The target is a lipocalin-like domain-containing protein from Bacteroidota, possibly a single domain of it. Its site is a surface of β-strands and adjoining loops, where aromatic and aliphatic side chains lie among charged ones.

Target sequence: MEVYQNLLEGIQGKWNCTKAINQYSDQSLNIEFSLLISENLISRSGQGDQYWPSISNFELVGSIKDGYFYREDGCFLQVKSLTENQMVIELSHKSSEGQLIINNFTFTRDRE

The starting design is a 79-residue minibinder: MNIDLTFESVAELKSDEGFDRLIAAFKRLHYAIASGEATFDDTIDVTVERDDDGEDLSGRVMTYDQTYAFIRRVARLRR

In silico complex, binder last:
Amino acid sequence: MEVYQNLLEGIQGKWNCTKAINQYSDQSLNIEFSLLISENLISRSGQGDQYWPSISNFELVGSIKDGYFYREDGCFLQVKSLTENQMVIELSHKSSEGQLIINNFTFTRDRE
Amino acid sequence: MNIDLTFESVAELKSDEGFDRLIAAFKRLHYAIASGEATFDDTIDVTVERDDDGEDLSGRVMTYDQTYAFIRRVARLRR
Repeated sequence: MEVYQNLLEGIQGKWNCTKAINQYSDQSLNIEFSLLISENLISRSGQGDQYWPSISNFELVGSIKDGYFYREDGCFLQVKSLTENQMVIELSHKSSEGQLIINNFTFTRDRE
Repeated sequence: MNIDLTFESVAELKSDEGFDRLIAAFKRLHYAIASGEATFDDTIDVTVERDDDGEDLSGRVMTYDQTYAFIRRVARLRR
């Protein structure tokens, strides 16, 4: 059985964030955290509460090939790339000042 | 900024191609807001010429948040 048959299945598992960059300023976010993605749930361990809740639901939007998800708190996510061991997610959210903030998070799959 | 979308029918809006057009328009506004070229008060205007499904979807002018909610509503109608 191939490991990944579609995007939704491919994002399942544990992921360690290795890079987090603001899309427009290229400013690095200095946060360390991991995600566990299981079915329709995303859980965070570590830092980054303002970007990733401790636990949240998400749902697929449109075609699975486009990689767009709505998170239950209203954030918009796009899986920009996915390989067996690396994933890049674009996360968009409103700041408290009413700005739309876009950050790119690079993850490496946690083996175990 | 104002983005105009026209669909002949609710069936076209709910189709794969129609829904992709709606999402593309939202993404265009989304990135324009993030870059400072637009604001959350800018709109997407969706017109459905024949509302033959009983939904009142024609003539809808929507802000960013309203478009986000509308996309979720249309996604549910597709299933």

All structures and outcomes here are computed, not measured, so real binding may differ.

The binder meets the site mainly through its second and third helices. On helix 2, K27 hydrogen-bonds to target Y68, H30 to target S92 and Y31 to target E90. Loop residue F40 rests against target K94 and L100, while helix 3 covers target Y70. Each round makes replacements in the working design, the best one so far.

Round 1 makes the replacement H30→Q in helix 2, and predicted binding is improved. Glutamine keeps histidine's hydrogen bond to target S92 and its packing against L100. The gain may come from nearby binder K27, which now forms a salt bridge with target E90 and a hydrogen bond to S92. Q30 enters the working design.

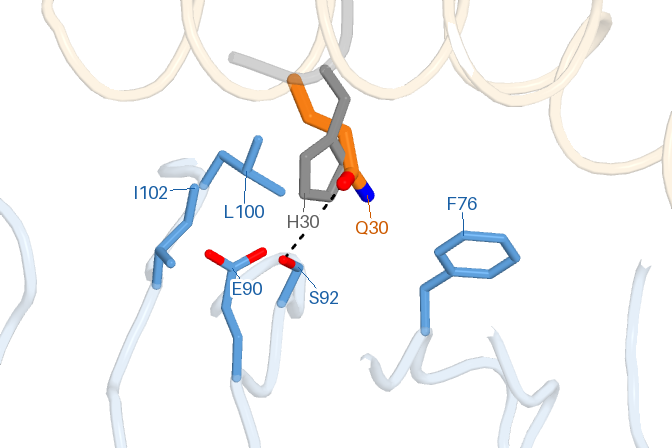
H30→Q, with the old side chain gray, the new one orange, and target residues including E90, S92 and L100 blue. Here and below, any dashes link polar atoms that lie close in one sampled model; a bond that most other predictions lack is treated as absent in the text.

Round 2 combines Y31→R and F40→P, and computed binding goes down sharply. Tyrosine lay against target E90 and I102, and phenylalanine against the stretch from G98 to L100. The variant cannot be placed reliably on the target, so its contacts offer no explanation, and it is discarded.

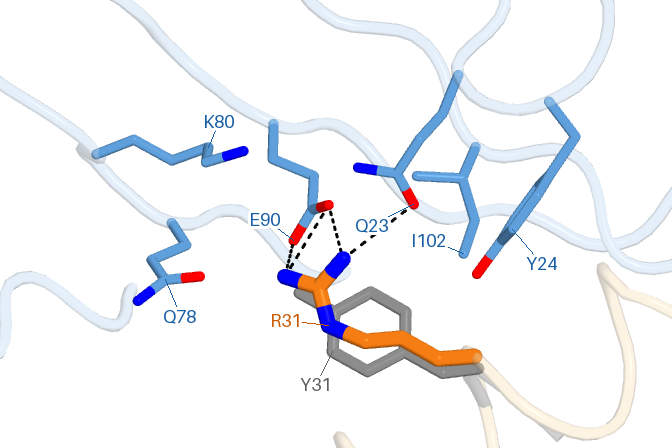
Y31→R beside target Y24, K80, E90 and I102.

Round 3 tries F19→Y, K27→H, A34→R and R78→L, and scores far below the working design. Again no dependable binding geometry emerges. Binder A34 sat against target Y24 and I102, where arginine may be too large, but no single replacement can be blamed.

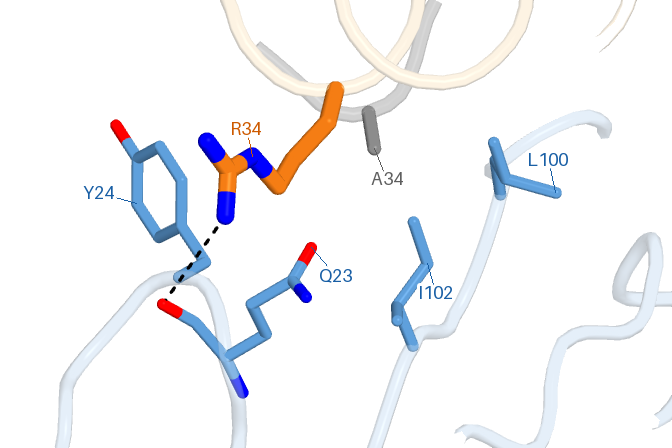
A34→R beside target Y24, L100 and I102.

Round 4 introduces I23→A, Q30→G, R72→Y and R79→E, which together are expected to reduce affinity greatly. The new pose is uncertain. Plausibly, alanine gives up isoleucine's packing against target V61 and Y68, while glycine removes the bond to target S92 and loosens helix 2. None is kept.

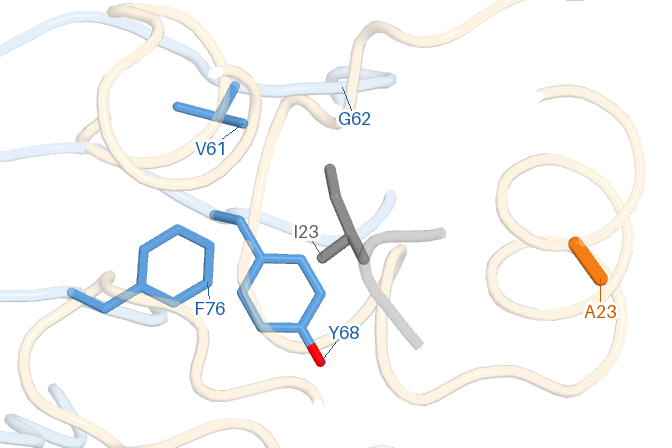
I23→A, overlaid on the earlier design's pose, with target V61, Y68 and F76.

Round 5 pairs A24→R with Y68→S, and predicted affinity increases. On helix 2, arginine reaches a salt bridge with target D66 where alanine had no lasting contact. On helix 3, serine exchanges tyrosine's contacts with target Y70 and G74 for a hydrogen bond to Y70, and binder I71 settles against that ring. Either replacement could account for the gain, and both are carried forward.

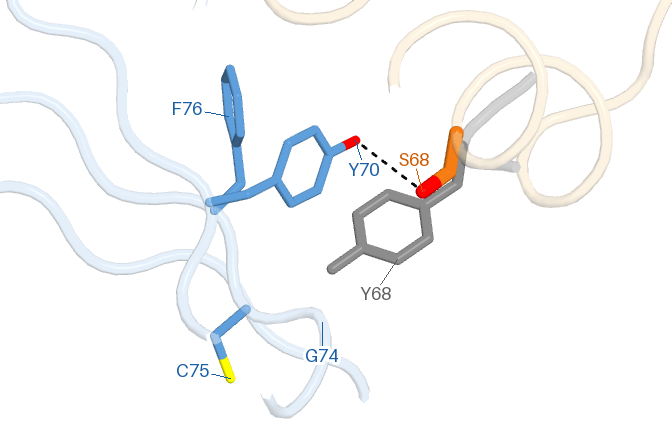
Binder Y68→S near target Y70, G74 and F76.

Round 6 tests A34→S and F40→A, and predicted binding is greatly reduced. Serine still meets target I102 but leaves Y24, and the shortened loop side chain no longer reaches target K94, Q99 or L100. Less nonpolar surface is probably buried at both places, and the pair is dropped.

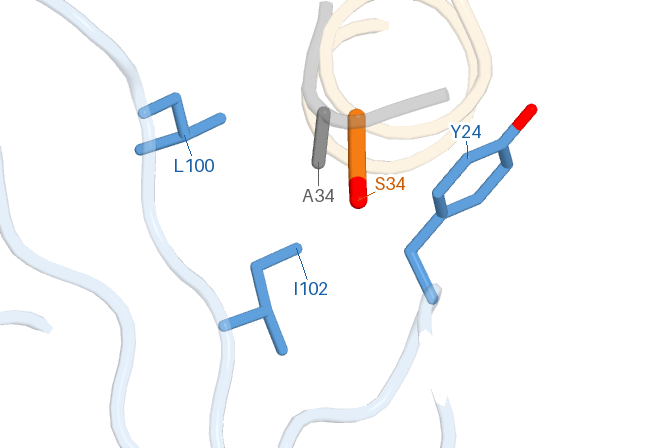
A34→S with target Y24, L100 and I102.

Round 7 makes F26→I and A34→Q in helix 2, and scores below the working design. Glutamine retains alanine's packing and adds hydrogen bonds to target N22, Q23 and the I102 backbone. Isoleucine, however, loses phenylalanine's light contact with target Y70 and F76, and binder D20 parts from target S63. New hydrogen bonds need not repay such losses, since polar groups must shed water to form them.

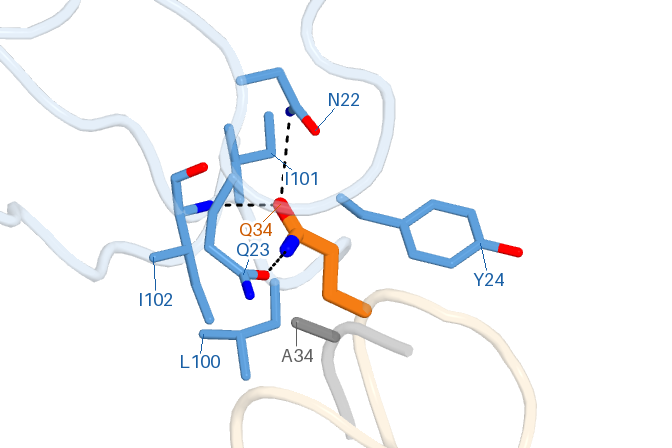
A34→Q among target N22, Q23, Y24 and I102.

Round 8 brings together I23→V, Q30→M, Y31→R and R50→N, and predicted affinity decreases steeply. Valine falls short of target V61, although methionine adds packing against F76. Arginine gives up tyrosine's hold on target E90 and I102, leaving a backbone hydrogen bond to Y24. Binder position 50 makes no stable contact either way, so the helix 2 losses are the likelier cause.

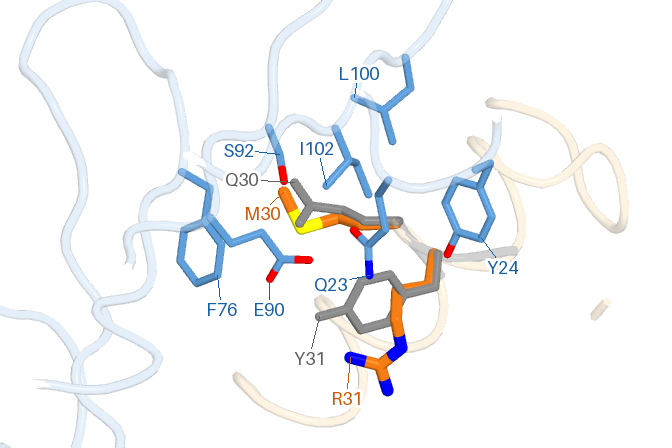
Y31→R and Q30→M facing target Y24, F76, E90 and I102.

Round 9 tries K27→P alone, and computed binding goes down. Proline still touches target Y68, but lysine's salt bridge to E90, hydrogen bond to S92 and packing against F76 disappear. Lacking an amide hydrogen, proline may also distort helix 2.

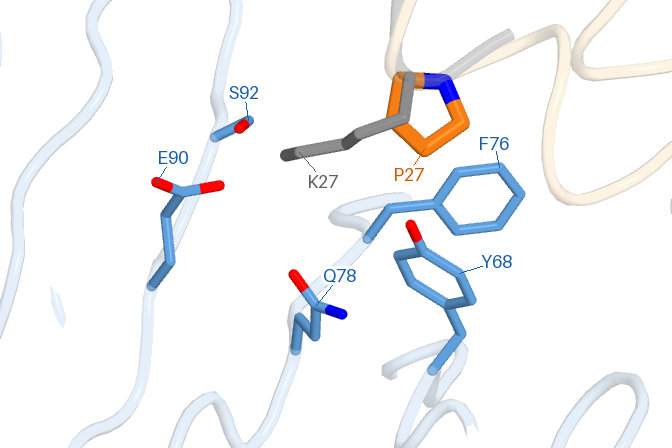
K27→P near target Y68, F76, E90 and S92.

Round 10 combines K27→H with Q30→E and is expected to enhance affinity. Histidine preserves the packing against target Y68 and F76 and hydrogen-bonds to Y68 and E90. Glutamate takes over the bond to target S92 and lies against F76 as well as L100. These contacts apparently outweigh placing a negative charge near target E90. Both replacements join the working design.

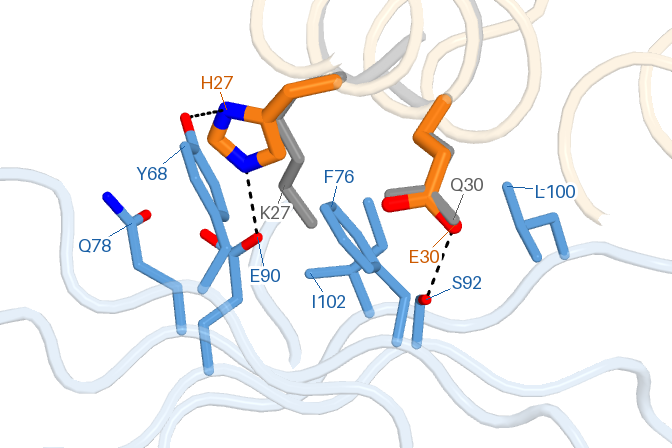
K27→H and Q30→E with target Y68, F76, E90 and S92.

Round 11 introduces A11→E, Y31→R, T47→E and S68→Q, and predicted binding is much reduced. Binder positions 11 and 47 lie outside the interface, and glutamine trades serine's bond to target Y70 for packing there and a bond to the G74 backbone. Arginine forms a salt bridge with target E90, but approaches the positive K80 and loses tyrosine's packing. Every variant with R31 has fared badly, which casts suspicion on it without isolating it.

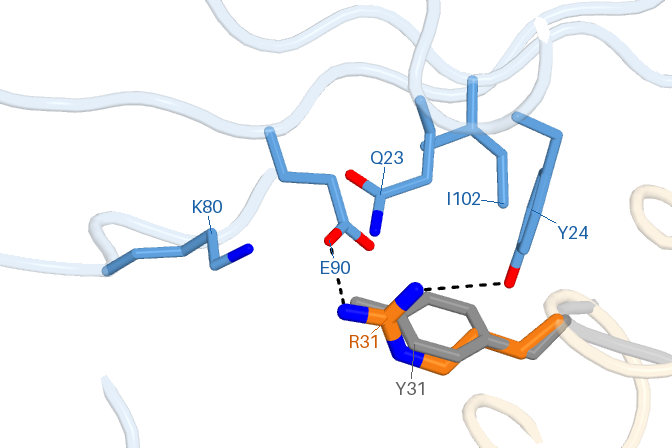
Y31→R near target K80, E90 and I102.

Round 12 tests S68→N, and predicted binding is essentially unchanged. Asparagine rests against target Y70 and bonds to the G74 backbone, seemingly an even trade for serine's hydrogen bond to Y70. The working design keeps serine.

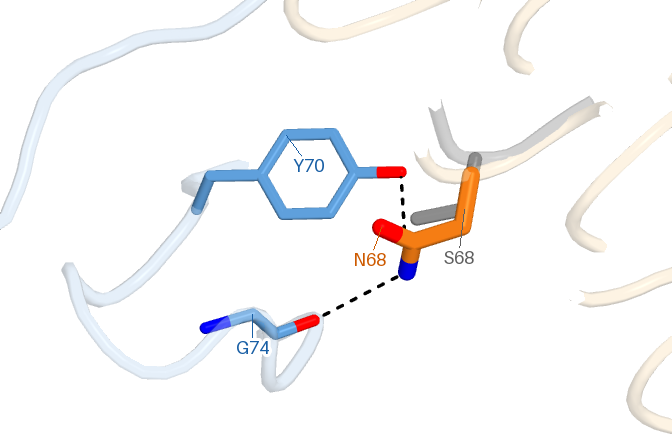
S68→N beside target Y70 and G74.

Round 13 makes I23→M, R24→S, E30→R and F40→L, and computed binding goes up. Arginine turns the repulsion from target E90 into a salt bridge, keeps the F76 and S92 contacts, and adds a hydrogen bond to Q78. Binder R72 also gains a salt bridge with target E59.

The other replacements shed contacts: methionine with target V61, serine with D66, and leucine with Q99 and L100. The charge reversal is therefore an attractive explanation, though it is not tested alone. All four are carried forward.

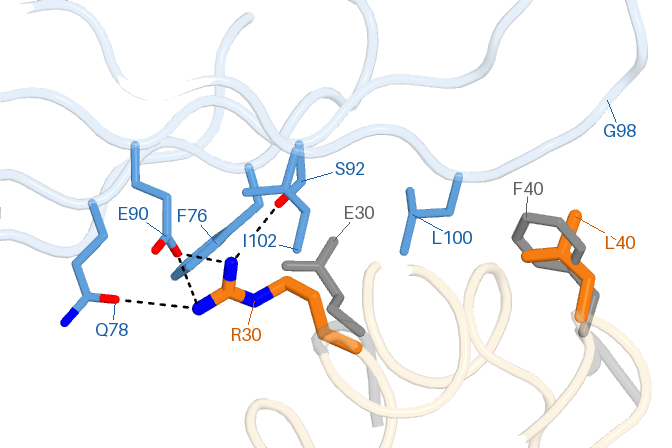
E30→R and F40→L with target F76, Q78, E90, S92 and L100.

Round 14 pairs Y31→W with S68→V, and scores far below the working design. Tyrosine was hydrogen-bonded to target K80 and E90, whereas the bulkier tryptophan only grazes Y24, E90 and I102. Valine stays against target Y70 but cannot hydrogen-bond to it. Each replacement removes a bonded hydroxyl, and either loss may matter.

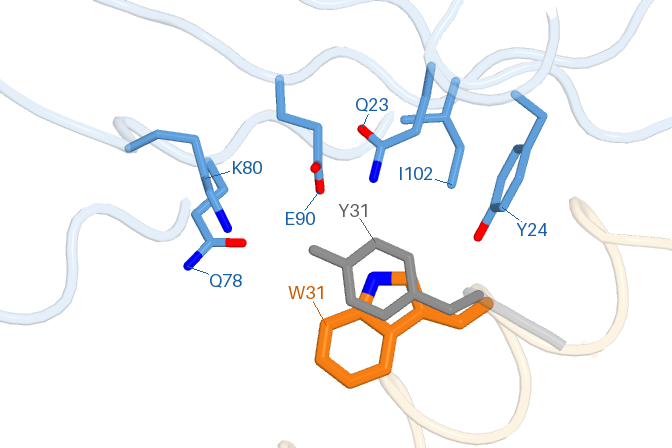
Y31→W among target Y24, K80, E90 and I102.

Round 15 tries L40→W and R72→N, and predicted affinity decreases greatly. Tryptophan keeps the contact with target K94 and adds L100 and a bond to the G98 backbone. Asparagine loses arginine's salt bridge to target E59 and most of its contact with Y70. That loss on helix 3 seems the likelier cause, although the large ring could also strain the binder's loop.

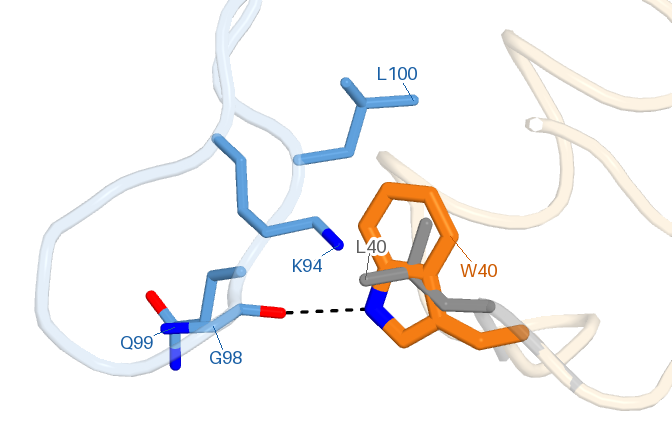
L40→W beside target K94, G98 and L100.

Round 16 makes the single replacement R30→Y, which is expected to reduce affinity severely. Tyrosine packs more widely, across target F76, S92, L100 and I102, and hydrogen-bonds to E90. Yet the salt bridge and the bonds to target Q78 and S92 are gone, as is the bond from binder H27 to target Y68. Extra packing appears a poor substitute for this polar network.

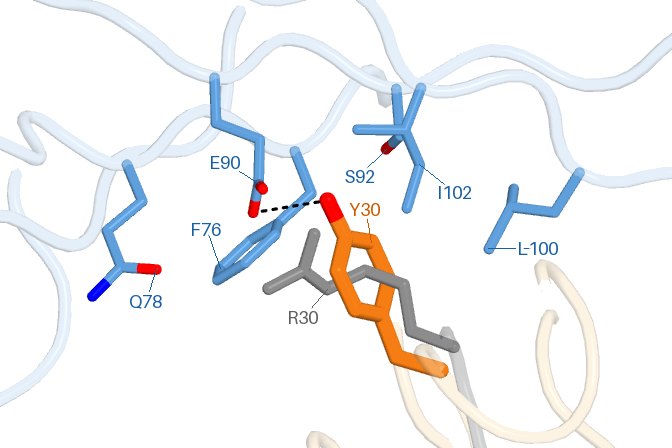
R30→Y facing target F76, Q78, E90 and S92.

Round 17 tests Y31→M, and predicted binding is reduced. Methionine loses the hydrogen bonds to target K80 and E90 and only brushes Q23, E90 and I102. Binder H27 also comes away from target Y68 and F76, suggesting that tyrosine helps seat this part of the helix.

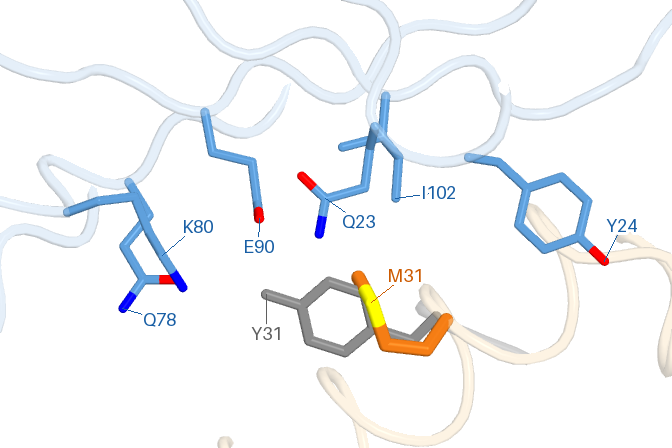
Y31→M near target Q23, K80, E90 and I102.

The best design overall is the one from round 13, whose predicted binding is far better than that of the start. Its net replacements are I23→M, A24→S, K27→H, H30→R, F40→L and Y68→S.

Final sequence: MNIDLTFESVAELKSDEGFDRLMSAFHRLRYAIASGEATLDDTIDVTVERDDDGEDLSGRVMTYDQTSAFIRRVARLRR

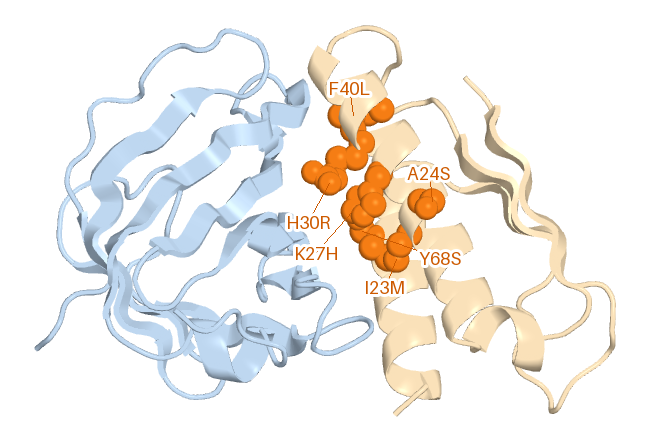
The final complex, with the target pale blue, the binder pale orange and side chains that differ from the start as orange spheres.

Against this target, the predictions favor a helix that combines nonpolar packing with polar contacts around target E90. The clearest evidence comes from single replacements. Binder position 31 favors tyrosine, whose ring meets target I102 while its hydroxyl can link K80 and E90. Position 30 accepts several polar side chains that reach target S92, and the best design uses arginine, which also pairs with E90.

Evidence elsewhere comes mostly from grouped replacements. It favors binder M23 and H27 over target Y68 and F76, a small alanine at binder position 34, and leucine or phenylalanine at 40. On helix 3, it favors arginine at 72 facing target E59, and a small polar residue, serine or asparagine, at 68 beside target Y70. The predictions argue against proline at binder position 27, tyrosine at 30 and any of the tested substitutes for Y31, and against adding contacts at the expense of well-placed salt bridges and hydrogen bonds.